Q: The target is Coiled-coil-helix-coiled-coil-helix domain-containing protein 7, from Cucujiformia.

Target sequence: MLNNEASVKKQKMHDREAEEKNPCLKESNLTSKCFNDNDFDKSKCTVEIENYKLCKSFWFEVQKDRRRRGIKPFMPVLEERDSIKKEFFKKVHG

Starting nanobody, numbered sequentially like the target: EVQLQASGGGFVQPGGSLRLSCAASGSLSRFPAMGWFRQAPGKEREFVSAIDVNDGSDSYYADSVKGRFTISRDNSKNTVYLQMNSLRAEDTATYYCAPLSPSRGRPLPSYWGQGTQVTVSS

Co-folded model of the target and the binder:
């Protein structure tokens, strides 16, 4: 069967597409894992929940700003995301 | 419940070095990023350095420590380190570690430990 290499390549492309659509995919997955590990007890997952909320809030504001300025795509491509986070981090912390 | 304990502080002369440790009670991979903050008496707590555990080992530094301090981690020991070189009197403070949001650069509340004292004096 040819499919083992093709199946791995297809999964990598799917994973990249999911990351492109959701910049908080890692944070969402960490929250889900915490729920599964703790019988869906939110009180044991406050770190993961807050991190996910802050991530969503950040990228919402980035998209909002890019829409206002006419910069497409409104959700930055994967390659730009690290630099955007670093610039904001520098702005907040000097 | 997550517990973080900072240690490794002490007294040192200007120009000296110290290495701080931040030990986590669980896996570091649970945290989105880890950061060091410091507070001198009568001053607000300020950011020192952070390391992003989700996207390789990206690191961040306040301008006042850049080039002198190095943050690192050892996942097998669930510990983050701050190597402090060329210490100055103005580095005197209590140093704290905390998880933080890499997207917002903010510490996640409720996880401040006791901190570790660093005193740089002639």
């Amino acid at each position: 069967m040819l499919n083992n290499e093709a199946s791995v390549k297809k999964q990598k492309m799917h994973d990249r597409e999911a990351e492109e659509k959701n910049p908080c995919l890692k944070e969402s997955n960490l929250t889900s894992k915490c729920f599964n590990d703790n019988d869906f007890d939110k009180s044991k997952c406050t770190v993961e929940i807050e991190n996910y909320k802050l991530c969503k809030s950040f990228w919402f504001e980035v998209q909002k700003d890019r829409r206002r300025r006419g910069i497409k795509p409104f959700m930055p491509v994967l390659e730009e995301r690290d630099s955007i986070k670093k610039e904001f981090f520098k702005k907040v912390h000097g | 419940e997550v517990q973080l304990q900072a240690s490794g502080g002490g007294f040192v002369q200007p120009g000296g070095s110290l290495r701080l440790s931040c030990a986590a009670s669980g896996s570091l991979s649970r945290f989105p990023a880890m950061g060091w903050f410091r507070q001198a008496p009568g001053k607000e707590r300020e950011f020192v350095s952070a390391i992003d555990v989700n996207d390789g080992s990206d690191s961040y530094y306040a301008d006042s420590v850049k080039g002198r301090f190095t943050i690192s981690r050892d996942n097998s020991k669930n510990t983050v380190y701050l190597q402090m070189n060329s210490l100055r009197a103005e580095d005197t403070a209590t140093y704290y570690c905390a998880p933080l949001s890499p997207s917002r650069g903010r510490p996640l509340p409720s996880y401040w430990g006791q901190g570790t004292q660093v005193t740089v004096s002639s």

A: Every structure and binding outcome here is computed rather than measured.

Q: What does L108V do in the binder's CDR3?

A: It ranks worse than the start, which remains the working design. L108 rests against target E50, while the valine variant has no reliable pose. The shorter side chain may lack the necessary reach.

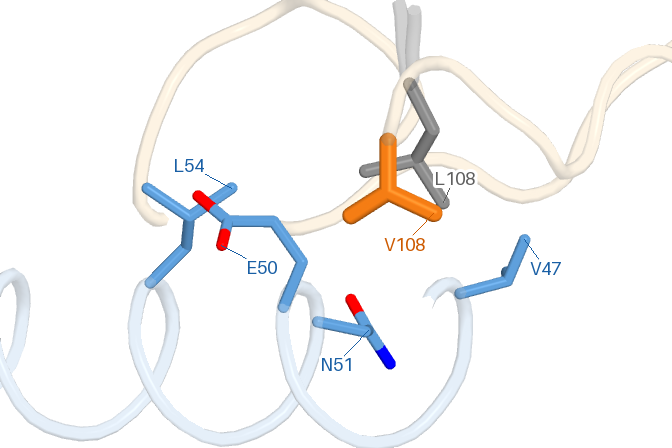
L108V near target V47, E50, N51 and L54, with the old side chain gray, the new one orange and target residues blue. Only one of the repeated predictions is pictured each time, with dashes for its possible hydrogen bonds; a bond that most other predictions lack is treated as absent in the text.

Q: And S103A, in the same loop?

A: This is expected to enhance affinity and is kept. Serine touches target F58, and alanine adds C55. Dropping the hydroxyl probably suits this nonpolar patch. Elsewhere, binder V2 replaces Y111 against target V47.

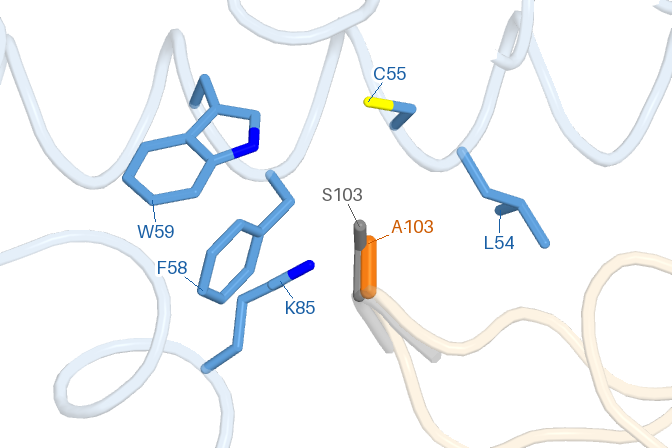
S103A beside target C55 and F58.

Q: What about P32L in CDR1 with R104S in CDR3?

A: The pair scores above the working design and replaces it. Proline meets only target N51, whereas leucine also reaches K26, E27 and L30. Position 104 keeps target F58 but gives up L54, F88, a hydrogen bond to S57 and a salt bridge to E61. Meanwhile binder L108 gains target L54, and binder S110 forms hydrogen bonds to target E50. Neither substitution can be credited alone.

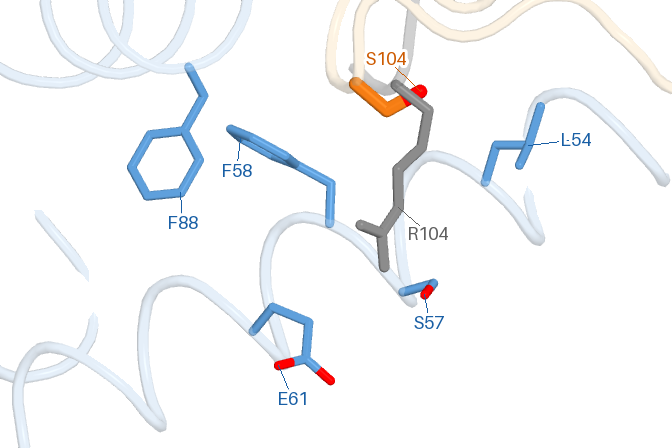
R104S near target S57, F58 and E61.

Q: How do R30Y in CDR1 and R106W in CDR3 fare?

A: They rank far worse, with no dependable pose. R30 makes a salt bridge with target E48 and a hydrogen bond to the target's K44 backbone, while R106 only grazes the target. Losing R30's charge is a plausible cause, though tryptophan's bulk could also interfere.

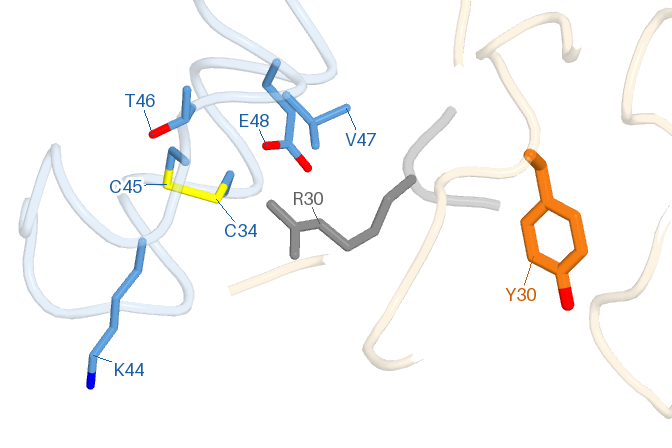
R30Y near target K44 and E48, with the variant laid onto the earlier pose.

Q: What happens with S101H and S104G in CDR3?

A: Together they are expected to enhance affinity, and both enter the working design. S101 touches target L54. Histidine lies against E27, N51, L54 and C55 and hydrogen-bonds to E27, so its polar ring seems suited to this mixed surface. Position 104 goes from contacting target F58 to merely brushing it, although glycine may help the loop turn.

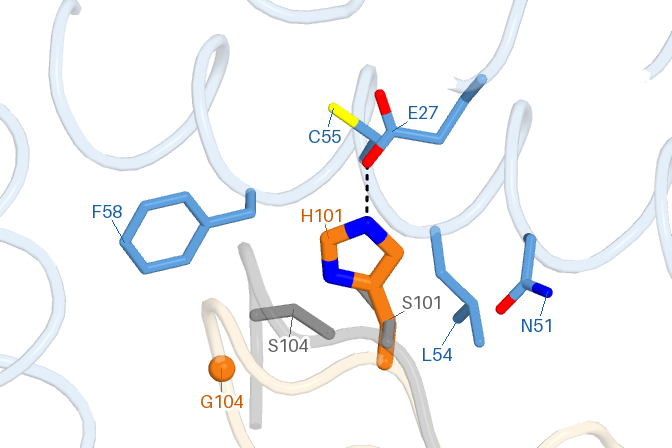
S101H and S104G near target E27, N51, L54, C55 and F58.

Q: And G105F with L108I, both in CDR3?

A: That variant scores below the working design. Phenylalanine meets target F89, which glycine hardly reaches. But of leucine's target partners, V47, E50, N51 and L54, isoleucine retains only the first two. Binder P109 and S110 also lose E50, suggesting that the new aromatic contact cannot offset a loosened loop.

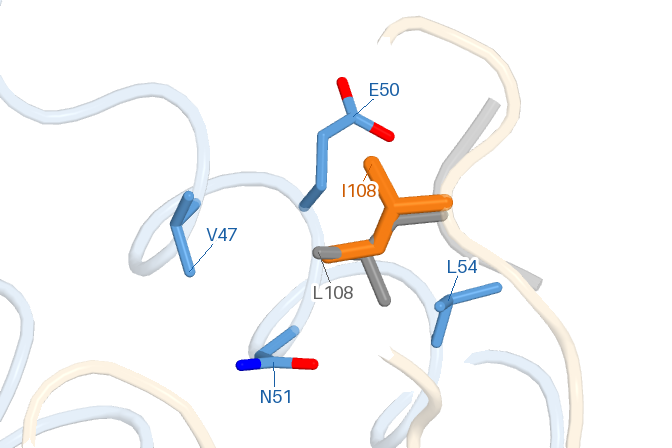
L108I beside target V47, E50, N51 and L54.

Q: What comes of H101I and P107F in that loop?

A: They rank far worse. Isoleucine holds none of histidine's contacts steadily and cannot supply its hydrogen bond. Where proline only skims target L54, phenylalanine nestles against F58, F88 and F89, with a backbone hydrogen bond to F88. The pose differs, however, so these contacts do not simply add to the old interface.

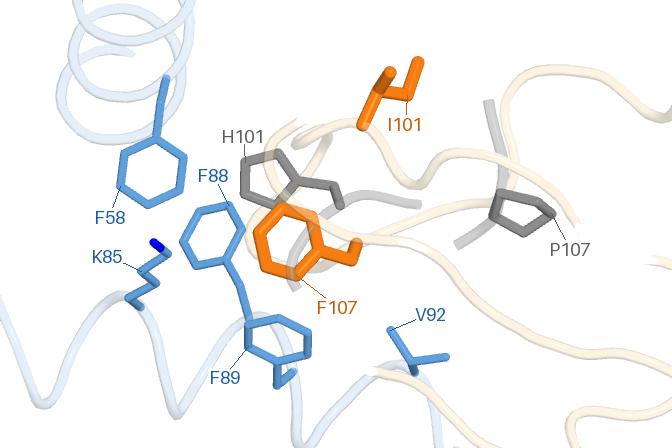
P107F and H101I, with target F58, F88 and F89 and the old binder laid onto the new pose.

Q: Suppose G104R accompanies L108I?

A: A large reduction in affinity is expected. Unlike glycine, arginine engages target L54, S57, F58 and E61, including a salt bridge. Yet position 108 keeps only target E50, which binder P109 and S110 lose, as in the other L108I trial. Arginine might also compete with binder R106, which uses target S57 and E61 in the working design.

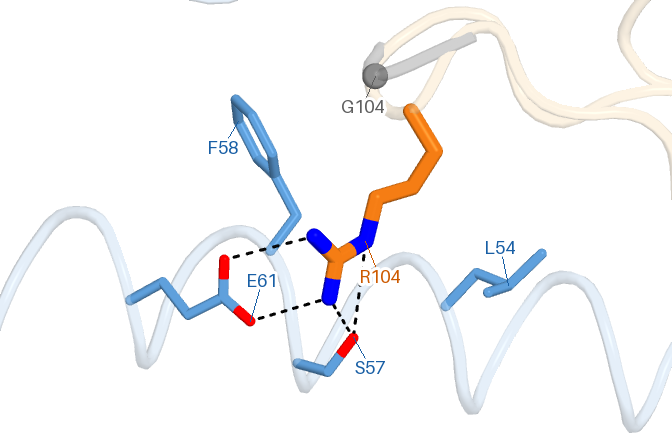
G104R near target L54, S57, F58 and E61.

Q: What about D55S in CDR2 with R106K in CDR3?

A: The pair ranks about the same and is not adopted. D55's salt bridge to target K26 becomes a hydrogen bond. Lysine keeps arginine's contact with target L54 but loses its bonds to S57 and E61. Neither salt bridge appears essential.

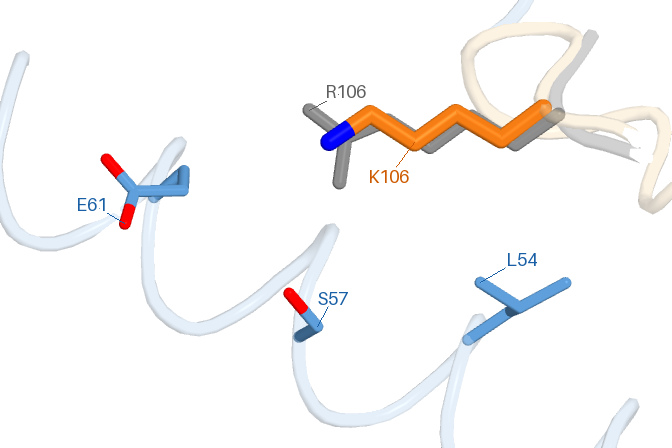
R106K beside target L54, S57 and E61.

Q: And F31R in CDR1 with L100S in CDR3?

A: They score far below the working design and yield no trustworthy pose. F31 leans on target V47, a nonpolar partner ill suited to arginine's charge. L100 scarcely meets target N51, but may support the binder's own loop. Either change could be responsible.

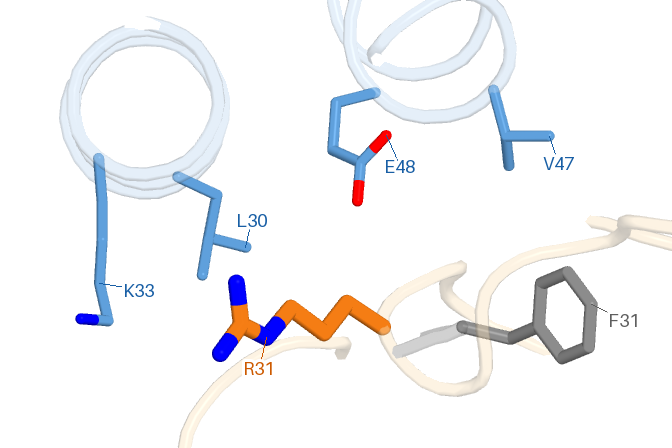
F31R near target V47 and E48.

Q: What does G105R do alone?

A: It is expected to reduce affinity. Arginine makes a fuller contact with target F89 than glycine does, so the contacts do not explain the result. The loop may need glycine's backbone freedom.

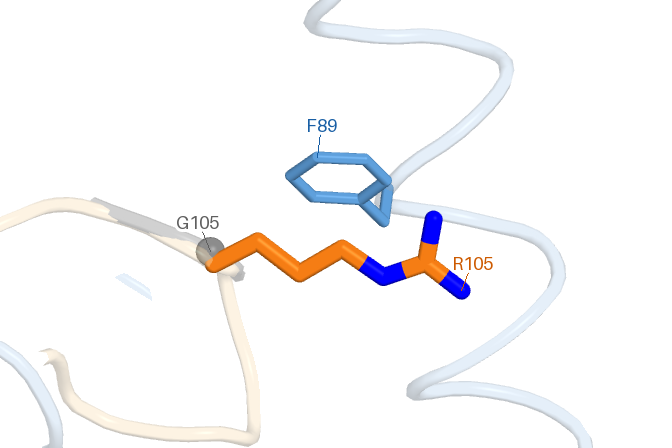
G105R beside target F89.

Q: How about L32A with G105D?

A: This combination ranks far worse. Leucine sits against target E27 and N51, while alanine only grazes N51. Aspartate, like glycine, makes just glancing contacts. Binder L108 loses target N51 and L54, and binder D58 approaches the like-charged target D82. Lost packing and unfavorable charge may both contribute.

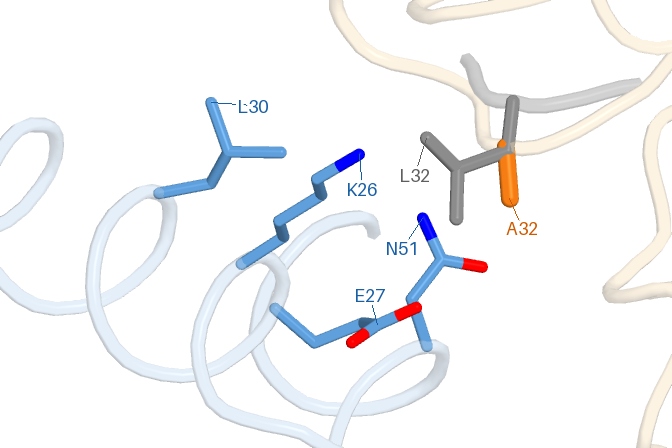
L32A near target E27 and N51.

Q: And F31M by itself?

A: It scores far below the working design. Phenylalanine contacts target V47, but with methionine the binder cannot be placed reliably. Being nonpolar seems insufficient here; the rigid ring may also shape CDR1.

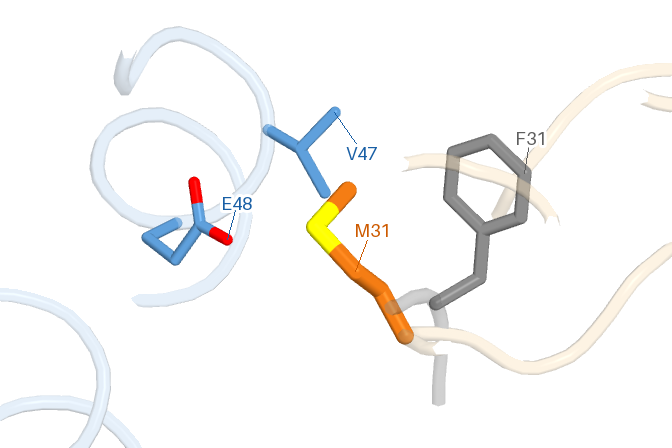
F31M near target V47 and E48, with the variant laid onto the earlier pose.

Q: What follows from L32G with L100T?

A: Affinity is expected to fall sharply, and the pose is uncertain. Glycine removes the side chain that meets target E27 and N51, while threonine replaces a leucine with little target contact. Both sacrifice nonpolar bulk, but their effects cannot be separated.

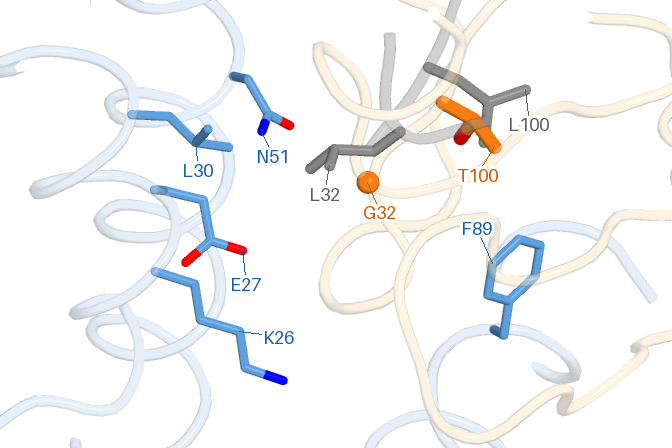
L32G and L100T near target E27, N51 and F89.

Q: What about H101Q?

A: It ranks far worse. Glutamine retains target L54 but loses E27, N51 and C55, and binder S110 loses its bonds to target E50. New contacts elsewhere do not compensate. Since glutamine can also hydrogen-bond, histidine's ring shape probably matters.

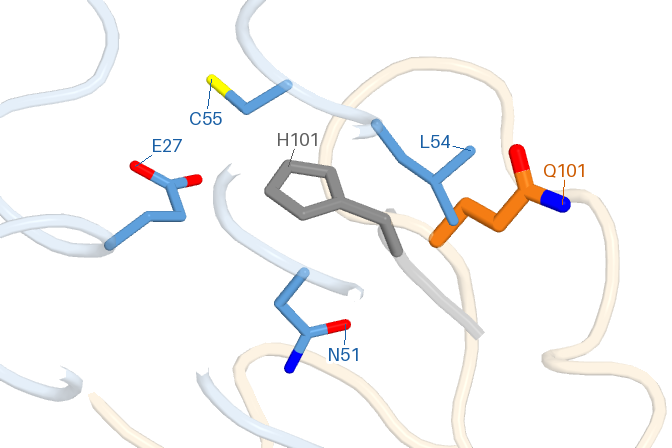
H101Q beside target E27, N51, L54 and C55.

Q: And G104M with S110Q in CDR3?

A: The result scores far below the working design. Methionine settles against target L54 and F58, beyond glycine's light touch, but binder L108 loses L54. Glutamine forfeits serine's hydrogen bonds to target E50 and finds no stable partner. Crowding at 104 or the lost bonds could explain it.

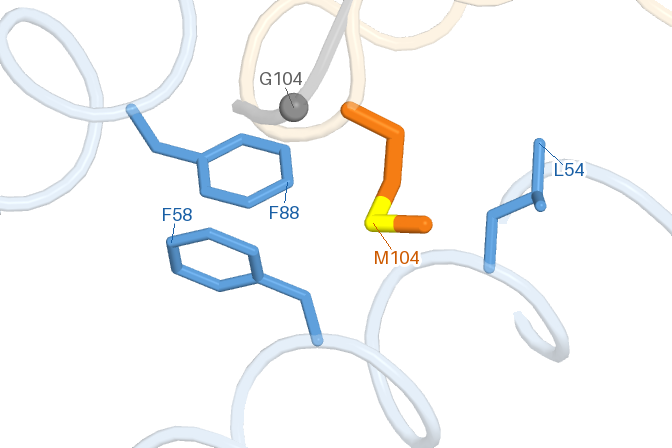
G104M near target L54, F58 and F88.

Q: What does L108K do?

A: It is expected to reduce affinity greatly. Lysine forms a salt bridge with target E50 but abandons V47, N51 and L54, and binder H101 loses target L54 too. One charge pair apparently cannot replace leucine's fit along this helix.

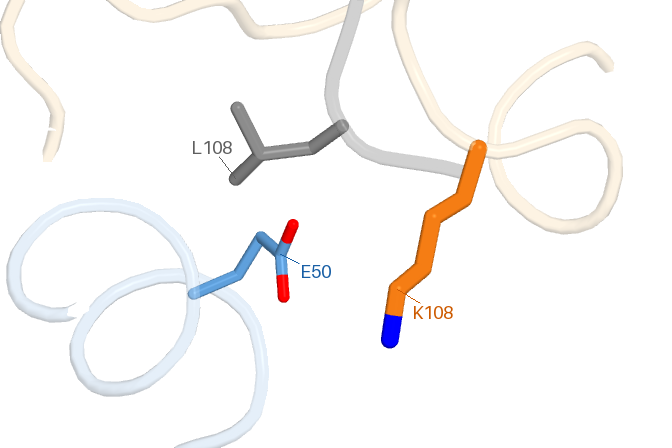
L108K beside target E50, with the old binder laid onto the new pose.

Q: Which design ranks best overall?

A: The one carrying P32L, S101H, S103A and R104G. It ranks far better than the start, and its interface is predicted with confidence.

Final sequence: EVQLQASGGGFVQPGGSLRLSCAASGSLSRFLAMGWFRQAPGKEREFVSAIDVNDGSDSYYADSVKGRFTISRDNSKNTVYLQMNSLRAEDTATYYCAPLHPAGGRPLPSYWGQGTQVTVSS

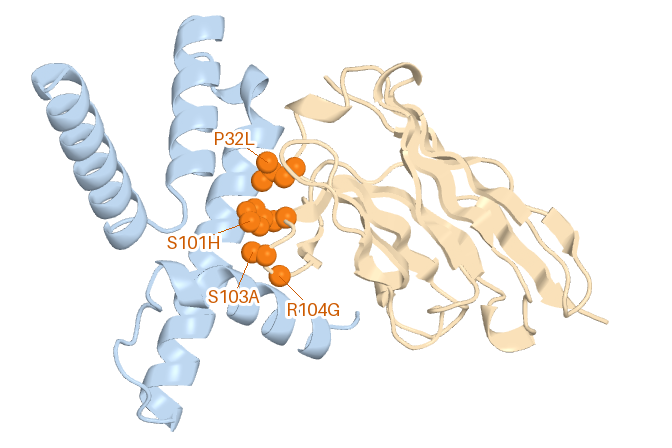
The final complex, with the target pale blue, the binder pale orange and side chains that differ from the start as orange spheres.

Q: What does this target want from a binder?

A: The predictions favor a close fit along the target helix bearing V47, E50, N51, L54, C55 and F58. On the binder, single substitutions support F31 against target V47, H101 between target E27 and C55, a small nonpolar A103 against target F58, and L108 spanning target V47 to L54.

Paired changes give weaker support to leucine at binder positions 32 and 100, a small residue at 104, R30 opposite target E48, and S110 bonding to target E50. Framework F47 and Y60 contact target F89 but are untested, while binder positions 55 and 106 tolerate serine and lysine together.

The predictions disfavor replacing binder G105, enlarging 104, or trading the fit of H101 and L108 for an extra aromatic contact or salt bridge.